# Shaping a nanobody against a Thermoprotei thioesterase

The target is a thioesterase from Thermoprotei, possibly one domain of it: MAMPFEARYRVYWHHTDGAGIAHFSRILAIVEQAEEDFYASKGLLHVHGRLPRREVYASFLYPLRRGDEVLVRIWADEVRRRAVRYRFEILNLTAGRKAAEGHVVAVCVDSEGGELKAVECPQEFVEAWKEA

The starting binder is a nanobody (VHH): QVQLVESGGGVVQAGGSLRLSCAASGSDFSIIGDAWYRQAPGNVRRLVAAILTSDGSINYEDSVRGRFTISRDNAENTVSLQMNSLKPEDTAIYYCNVLYSDRERSDSGFSWGQGTQVTVSS

The two are predicted to dock like this:
């Protein structure tokens, strides 16, 4: 029933170090780009900047080189009252190898009064992730 | 597990044609994409052609564009590579590759064929 959100990207020079291989922090930025594109596809971009990340787990299994084409897949592992835990995969289509996988926990918050506090996630956010 | 059976390789003169075929079998999987890669002696394995299921997009390496055609038969779970106007530089071991999703776990994997030799003589 649920289908992962998929997005295709190319690895550019700015993702890579002097050896032409993506640094792990840039790999995580590709995951966040896919998450943002997911929210855009659901009309939920307004929530993205208000989702602190409680947890990121990543296994780096194969390099991403400049010019590689990648497919990023994300899907909900668990949709909680105040958070989502989603899994991700980065597939190096150029090499035919899985490059990275892991999960992210994003927390719904309200910044009223200048402080962040966990709140119930909006219904449309919950529904969007349950579809993924 | 997805298992792949490749066929169609061989020796052919320059200008000739070959058709490679790769049949996928296994239980409880969905195909995300199919591809052919090749590896010439002393070189790394390189993508030749790919089809993604999500949008049907097809990608070719520049050196084969217009000469090779990748196609998929969904009923047979078979991907084919029609290779026309073959050149000596097309000589390589050709590998079928399938990107699949495990329906129970939602995560994905790659499966590789054993490789089939294509030799183009001048």
């Amino acid at each position: 029933m649920a289908m992962p959100f998929e997005a295709r990207y190319r690895v550019y020079w700015h993702h890579t170090d002097g050896a032409g291989i993506a640094h792990f922090s840039r790999i995580l930025a590709i995951v966040e780009q896919a998450e943002e594109d997911f929210y855009a596809s659901k009309g939920l971009l307004h929530v993205h900047g208000r989702l602190p990340r409680r947890e990121v787990y990543a296994s780096f299994l194969y390099p991403l080189r400049r010019g590689d084409e990648v497919l990023v897949r994300i899907w909900a592992d668990e949709v909680r009252r105040r958070a989502v835990r989603y899994r991700f995969e980065i597939l190096n289509l150029t090499a035919g190898r899985k490059a990275a996988e892991g999960h992210v926990v994003a927390v719904c918050v309200d910044s009223e009064g200048g402080e962040l506090k966990a709140v119930e996630c909006p219904q449309e956010f919950v529904e969007a992730w349950k579809e993924a | 597990q997805v298992q792949l059976v490749e066929s169609g390789g061989g020796v052919v003169q320059a200008g000739g044609s070959l058709r490679l075929s790769c049949a996928a079998s296994g239980s409880d999987f969905s195909i995300i994409g199919d591809a052919w890669y090749r590896q010439a002696p002393g070189n790394v394995r390189r993508l030749v052609a790919a089809i993604l299921t999500s949008d049907g997009s097809i990608n070719y390496e520049d050196s084969v564009r217009g000469r090779f055609t990748i196609s998929r038969d969904n009923a047979e779970n078979t991907v084919s590579l029609q290779m026309n106007s073959l050149k000596p530089e097309d000589t390589a071991i050709y590998y079928c590759n399938v990107l699949y999703s495990d329906r129970e776990r939602s995560d994905s994997g790659f499966s590789w064929g054993q490789g089939t030799q294509v030799t183009v003589s001048s």

Residues are numbered sequentially along each chain, not by an antibody scheme. All structures and effects here are computed, and none has been confirmed by experiment.

The site lies on target strands that mix charged residues (Glu6, Arg8, Glu69, Arg73, Glu89, Lys98) with hydrophobic ones (Leu71, Trp75, Leu91), beside a turn running from Leu93 to Gly96. The nanobody initially lays CDR3 across Trp75, Glu89 and Leu91, meets the turn with its framework, and reaches Arg73 with CDR1 and Arg8 with CDR2. Each variant is compared with the parent sequence, the best design up to that point.

## 1. S57D/S108D

S57D/S108D is expected to be a far weaker binder and is discarded. In the parent sequence, Ser57 hydrogen-bonds to target Arg8, and Ser108 to target Glu89 and Lys98. The variant cannot be placed reliably on the target. Asp108 may repel Glu89, but the two substitutions are not separated.

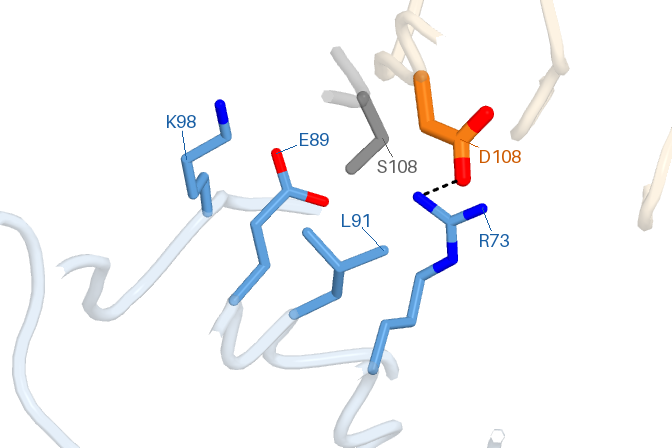
S108D near target Arg73, Glu89, Leu91 and Lys98, with the old side chain gray, the new one orange and target residues blue. Here and below, any dashes link polar atoms that lie close in one sampled model; only those that persist from model to model count as bonds in the text.

## 2. R105V

R105V is expected to hurt, so Arg105 stays. This CDR3 arginine only grazes target Trp75, and valine makes no consistent contact. The contacts do not explain the loss.

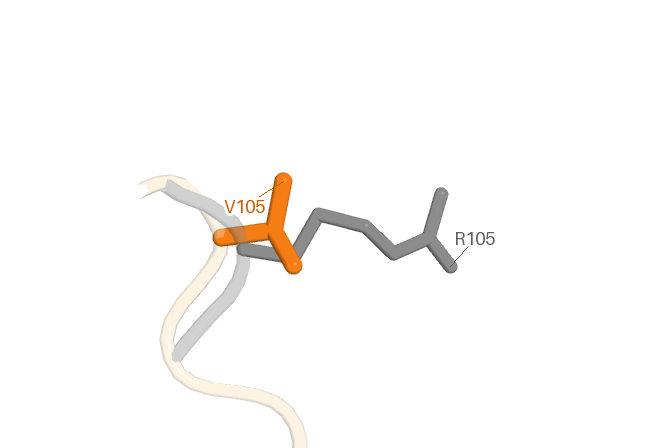
R105V, with no target residue near enough to draw.

## 3. F110L

F110L is predicted to destabilize the complex greatly and is dropped. Phe110 in CDR3 rests against target Leu91, Gly96 and Arg97, whereas with leucine the binding arrangement becomes uncertain. The broad, flat ring probably covers this surface in a way that a smaller, branched side chain cannot.

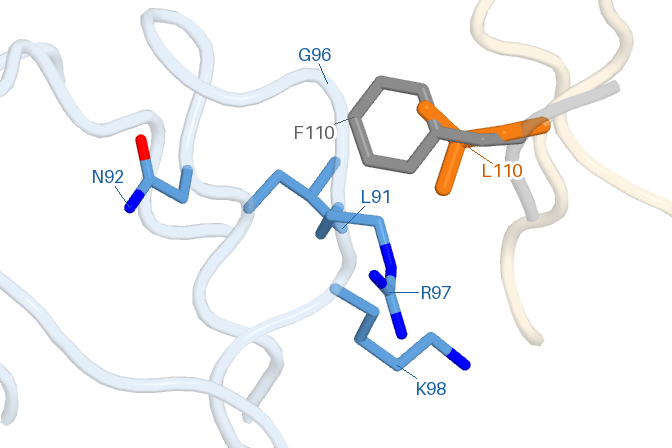
F110L beside target Leu91, Gly96 and Arg97.

## 4. D107H

D107H is expected to make little difference, and the parent sequence stands. Asp107 in CDR3 sits near target Glu89, another negative charge. Histidine removes that pairing but only brushes Glu89 and Lys98, while binder Tyr37 loses its packing against target Gly96. Any repulsion may be mild, or its relief offset.

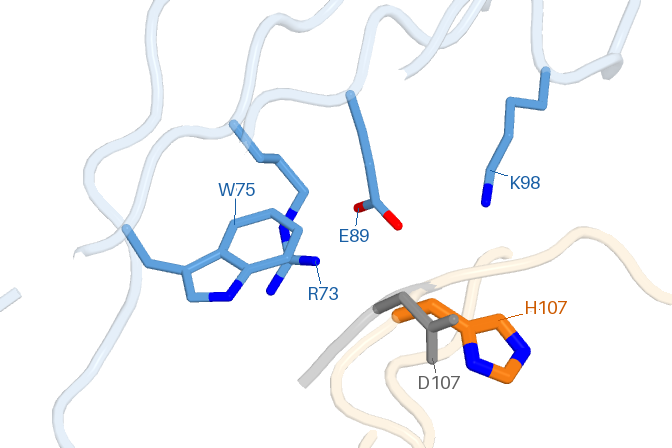
D107H among target Arg73, Trp75, Glu89 and Lys98.

## 5. L52P/L99Y

L52P/L99Y is expected to hurt badly and is not kept. Leu52 in CDR2 skims target Arg8, and Leu99 in CDR3 lies against target Leu91; the variant has no dependable placement. Proline could distort the backbone, or tyrosine could crowd a hydrophobic contact.

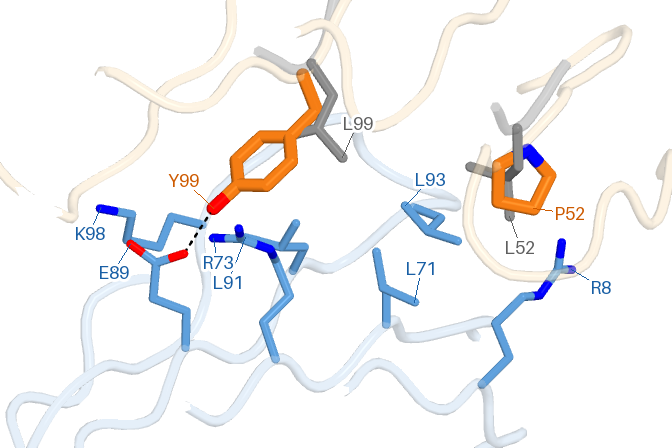
L52P and L99Y with target Arg8, Leu71, Leu91 and Leu93.

## 6. L52F

L52F is expected to be a stronger binder and becomes the parent sequence. Where leucine hardly reaches target Arg8, phenylalanine presses against both Arg8 and Leu93. The ring likely fills spare room, and aromatic faces suit both arginine and leucine neighbours. Elsewhere, binder Ser101 gains a hydrogen bond to target Arg73, while binder Ser108 loses its backbone bond to target Lys98.

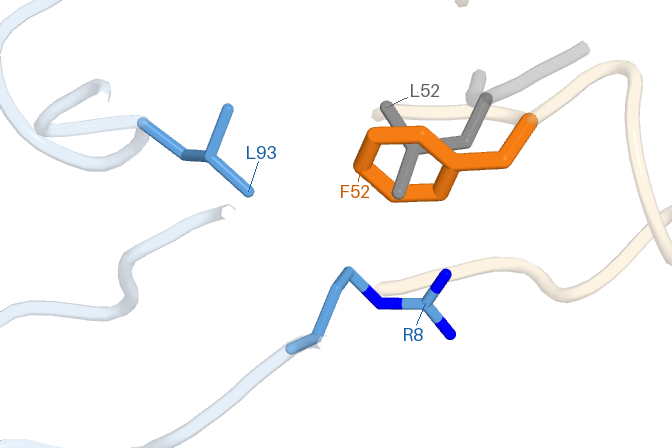
L52F next to target Arg8 and Leu93.

## 7. S57K/N59H/L99F/D107I

S57K/N59H/L99F/D107I is predicted to destabilize the complex severely and is set aside. In the parent sequence, these positions face target Arg8, Glu69, Leu91 and Glu89, respectively. The new model is too uncertain to read contacts from. Lysine may repel Arg8, or phenylalanine may crowd Leu91, but no single cause is isolated.

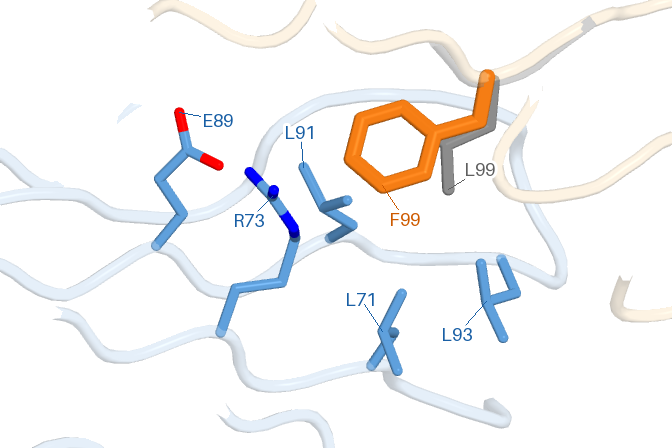
L99F, laid onto the earlier design's pose, near target Leu71, Leu91 and Leu93.

## 8. S30R/S54D

S30R/S54D is expected to help, and both substitutions are carried forward. Ser30 in CDR1 has no lasting partner, but arginine reaches target Met3 and forms a salt bridge with Glu6, despite approaching the positive Arg73. In CDR2, Asp54 trades serine's faint contact with target Glu6 for a salt bridge with Arg8. Binder Ile32 also settles against target Glu6 and Leu71. Charge pairing plausibly contributes, though neither substitution can take the credit alone.

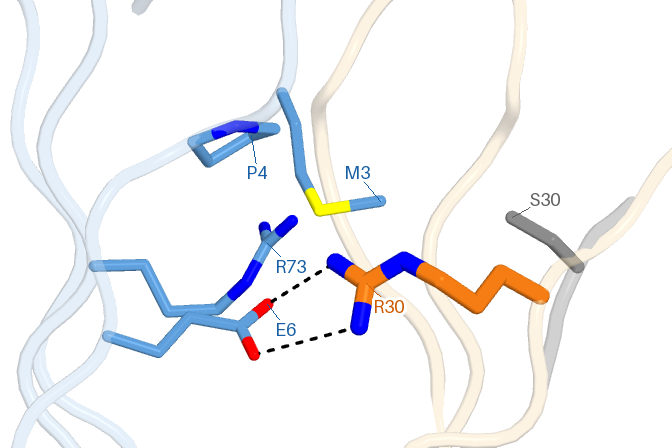
S30R with target Met3, Pro4, Glu6 and Arg73.

## 9. G33V/T53A/D102L/E104G

G33V/T53A/D102L/E104G is predicted to stabilize the complex and becomes the parent sequence. Val33 in CDR1 lightly touches target Leu71, which glycine does not; the other positions have no regular partner before or after. Binder Arg30 loses its salt bridge to target Glu6, binder Ile32 loses its packing against Glu6 and Leu71, and binder Asp54 now lies near the negative Glu6. These contacts do not explain the gain, which might come from loop shape or overall charge.

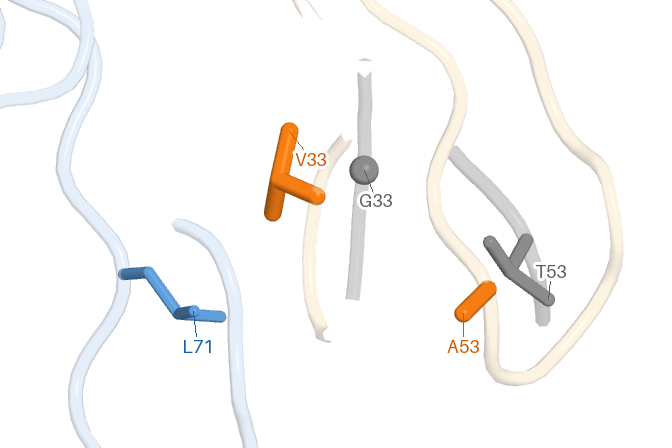
G33V and T53A, shown with target Leu71.

## 10. R30Y

R30Y is expected to bind about equally well, so Arg30 remains. Arginine leans on target Met3 but sits near the positive Arg73, while tyrosine only skirts Met3, Pro4 and Arg73. Lost packing and relieved repulsion may cancel, or this position may matter little.

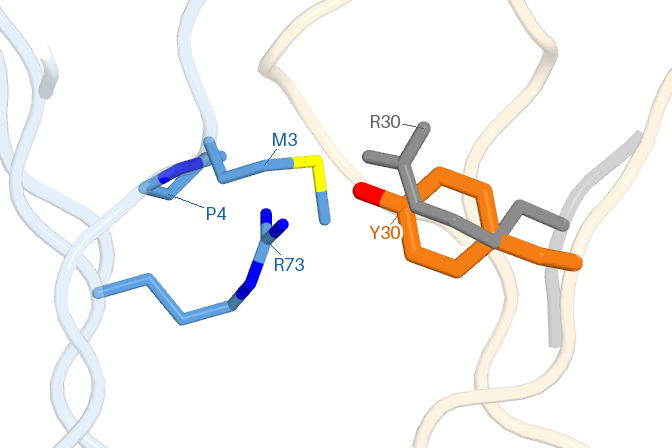
R30Y near target Met3, Pro4 and Arg73.

## 11. S57W

S57W is predicted to leave stability essentially unchanged and is not adopted. Serine's hydrogen bond to target Arg8 gives way to tryptophan lying against the same residue, and binder Phe52 gains contact with target Leu71. Packing can apparently stand in for this hydrogen bond.

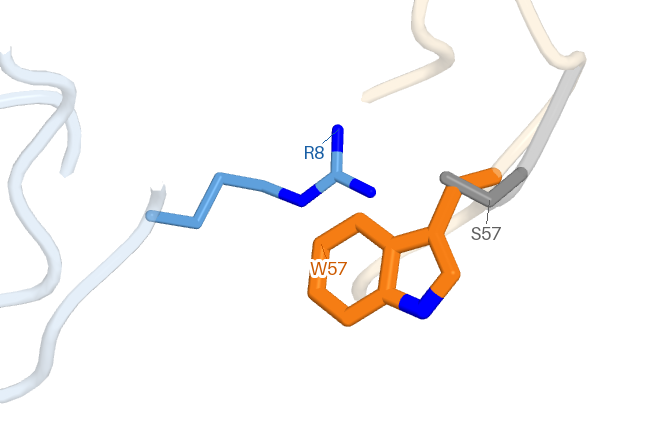
S57W beside target Arg8.

## 12. I32V/D54E/S108G/F110Y

I32V/D54E/S108G/F110Y is expected to be a much weaker binder and is rejected. The nanobody shifts: its residue 32 moves from target Arg73 to Glu6, and its residue 54 leaves Glu6 without finding a partner. In the parent sequence, Ser108 bonds to target Glu89 and Lys98, whereas Gly108 bonds through its backbone to target Arg73, which binder Ser106 releases. Binder Tyr110 keeps target Leu91 but loses Gly96 and Arg97. Disturbed CDR3 alignment is a likely cause, though it cannot be traced to one substitution.

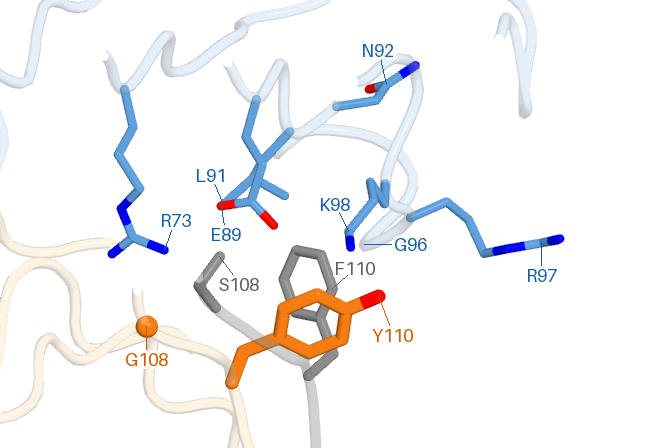
F110Y and S108G with target Arg73, Glu89, Leu91, Gly96 and Lys98.

## 13. I32K/S57W

I32K/S57W is expected to hurt, leaving the parent sequence in place. Ile32 in CDR1 nestles against target Arg73; lysine forms a salt bridge with target Glu6 but brings positive charge close to Arg73. Binder Trp57 and Phe52 behave as in variant 11. Since S57W alone is neutral, Lys32 is the likely cause, a reminder that a new salt bridge need not repay lost packing.

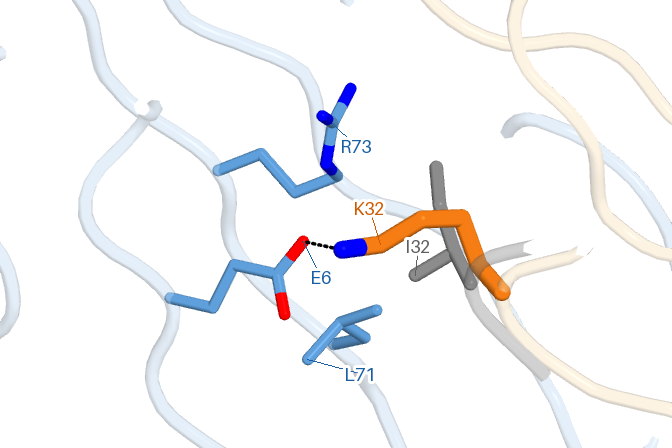
I32K among target Glu6, Leu71 and Arg73.

## 14. R30W/I32E

R30W/I32E is predicted to destabilize the complex sharply and is discarded. Binder Trp30 loses arginine's contact with target Met3. Binder Glu32 replaces packing against target Arg73 with a salt bridge, but approaches the negative Glu6. This mirrors Lys32: between opposite charges, either sign probably meets repulsion. Trp30 may share the blame.

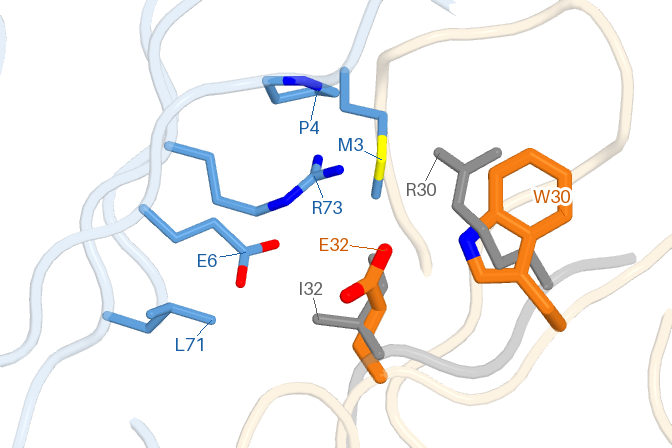
I32E and R30W with target Met3, Glu6, Leu71 and Arg73.

## 15. F52L/D54T/D55E/D107S

F52L/D54T/D55E/D107S is expected to be a weaker binder and is not retained. In CDR2, Leu52 keeps target Leu93 but loses Arg8, Thr54 leaves target Glu6, and Glu55 preserves Asp55's salbridge-forming role with target Arg8. In CDR3, Ser107 gives up aspartate's packing against target Trp75 for glancing contacts.

The nanobody also moves. Its Arg30 regains target Glu6 and its Val33 meets target Leu93 and Gly96, but its Ile32 leaves target Arg73, and its Tyr37 loses the bond to Leu93 and packing against Gly96. Losing the ring at position 52 may contribute, consistent with variant 6.

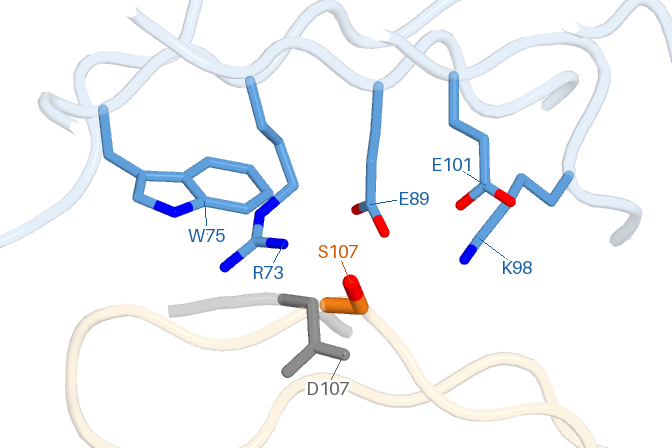
D107S near target Arg73, Trp75, Glu89, Lys98 and Glu101.

## 16. V33I/F52L/N59F/D107Y

V33I/F52L/N59F/D107Y is expected to hurt greatly and is dropped. The larger binder side chains all find partners: Ile33 meets target Leu93, Phe59 firms up a faint contact with target Glu69, and Tyr107 covers target Trp75 and Glu89. However, target Arg8 loses the ring of binder Phe52, the salt bridge from Asp55 and the hydrogen bond from Ser57. The added packing apparently cannot replace that network.

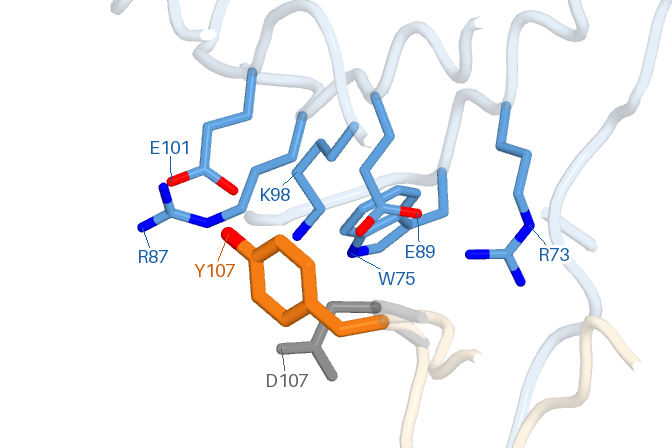
D107Y with target Arg73, Trp75, Glu89 and Lys98.

## What the predictions favor

The best design is variant 9, which carries S30R/G33V/L52F/T53A/S54D/D102L/E104G and is expected to be a far stronger binder than the start, with a confidently modelled interface.

Its sequence is: QVQLVESGGGVVQAGGSLRLSCAASGSDFRIIVDAWYRQAPGNVRRLVAAIFADDGSINYEDSVRGRFTISRDNAENTVSLQMNSLKPEDTAIYYCNVLYSLRGRSDSGFSWGQGTQVTVSS

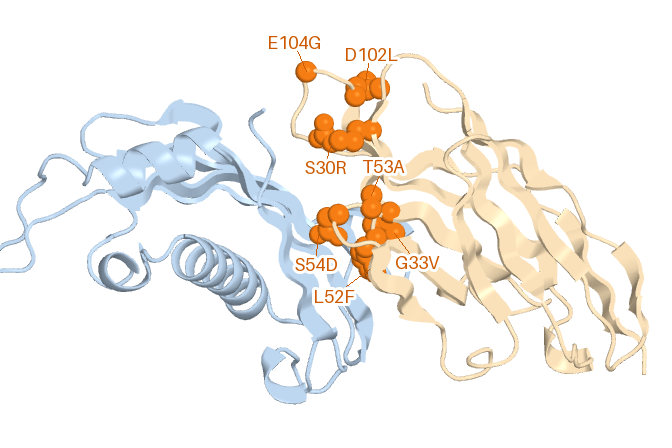
The final complex, with the target pale blue, the binder pale orange and side chains that differ from the start as orange spheres.

In CDR3, the predictions favor Phe110 over leucine for covering target Leu91, Gly96 and Arg97. They also support keeping binder Leu99 against target Leu91, and the hydrogen bonds from binder Ser106 and Ser108 to target Arg73, Glu89 and Lys98, although those three binder positions are never tested alone. Framework Tyr37, Leu47 and Trp112 hold the target's turn in the model and are never varied.

In CDR2, the predictions favor surrounding target Arg8 with an aromatic ring at position 52, an acid at 55, and serine or tryptophan at 57. In CDR1, uncharged Ile32 appears to suit the space between target Glu6 and Arg73. Binder position 30 tolerates tyrosine, and 107 tolerates histidine.

The predictions argue against leucine at binder positions 52 or 110, valine at 105 and a charge at 32. More tentatively, they disfavor aromatic bulk at 99, replacing Ser108, and new packing gained at the expense of the network around target Arg8.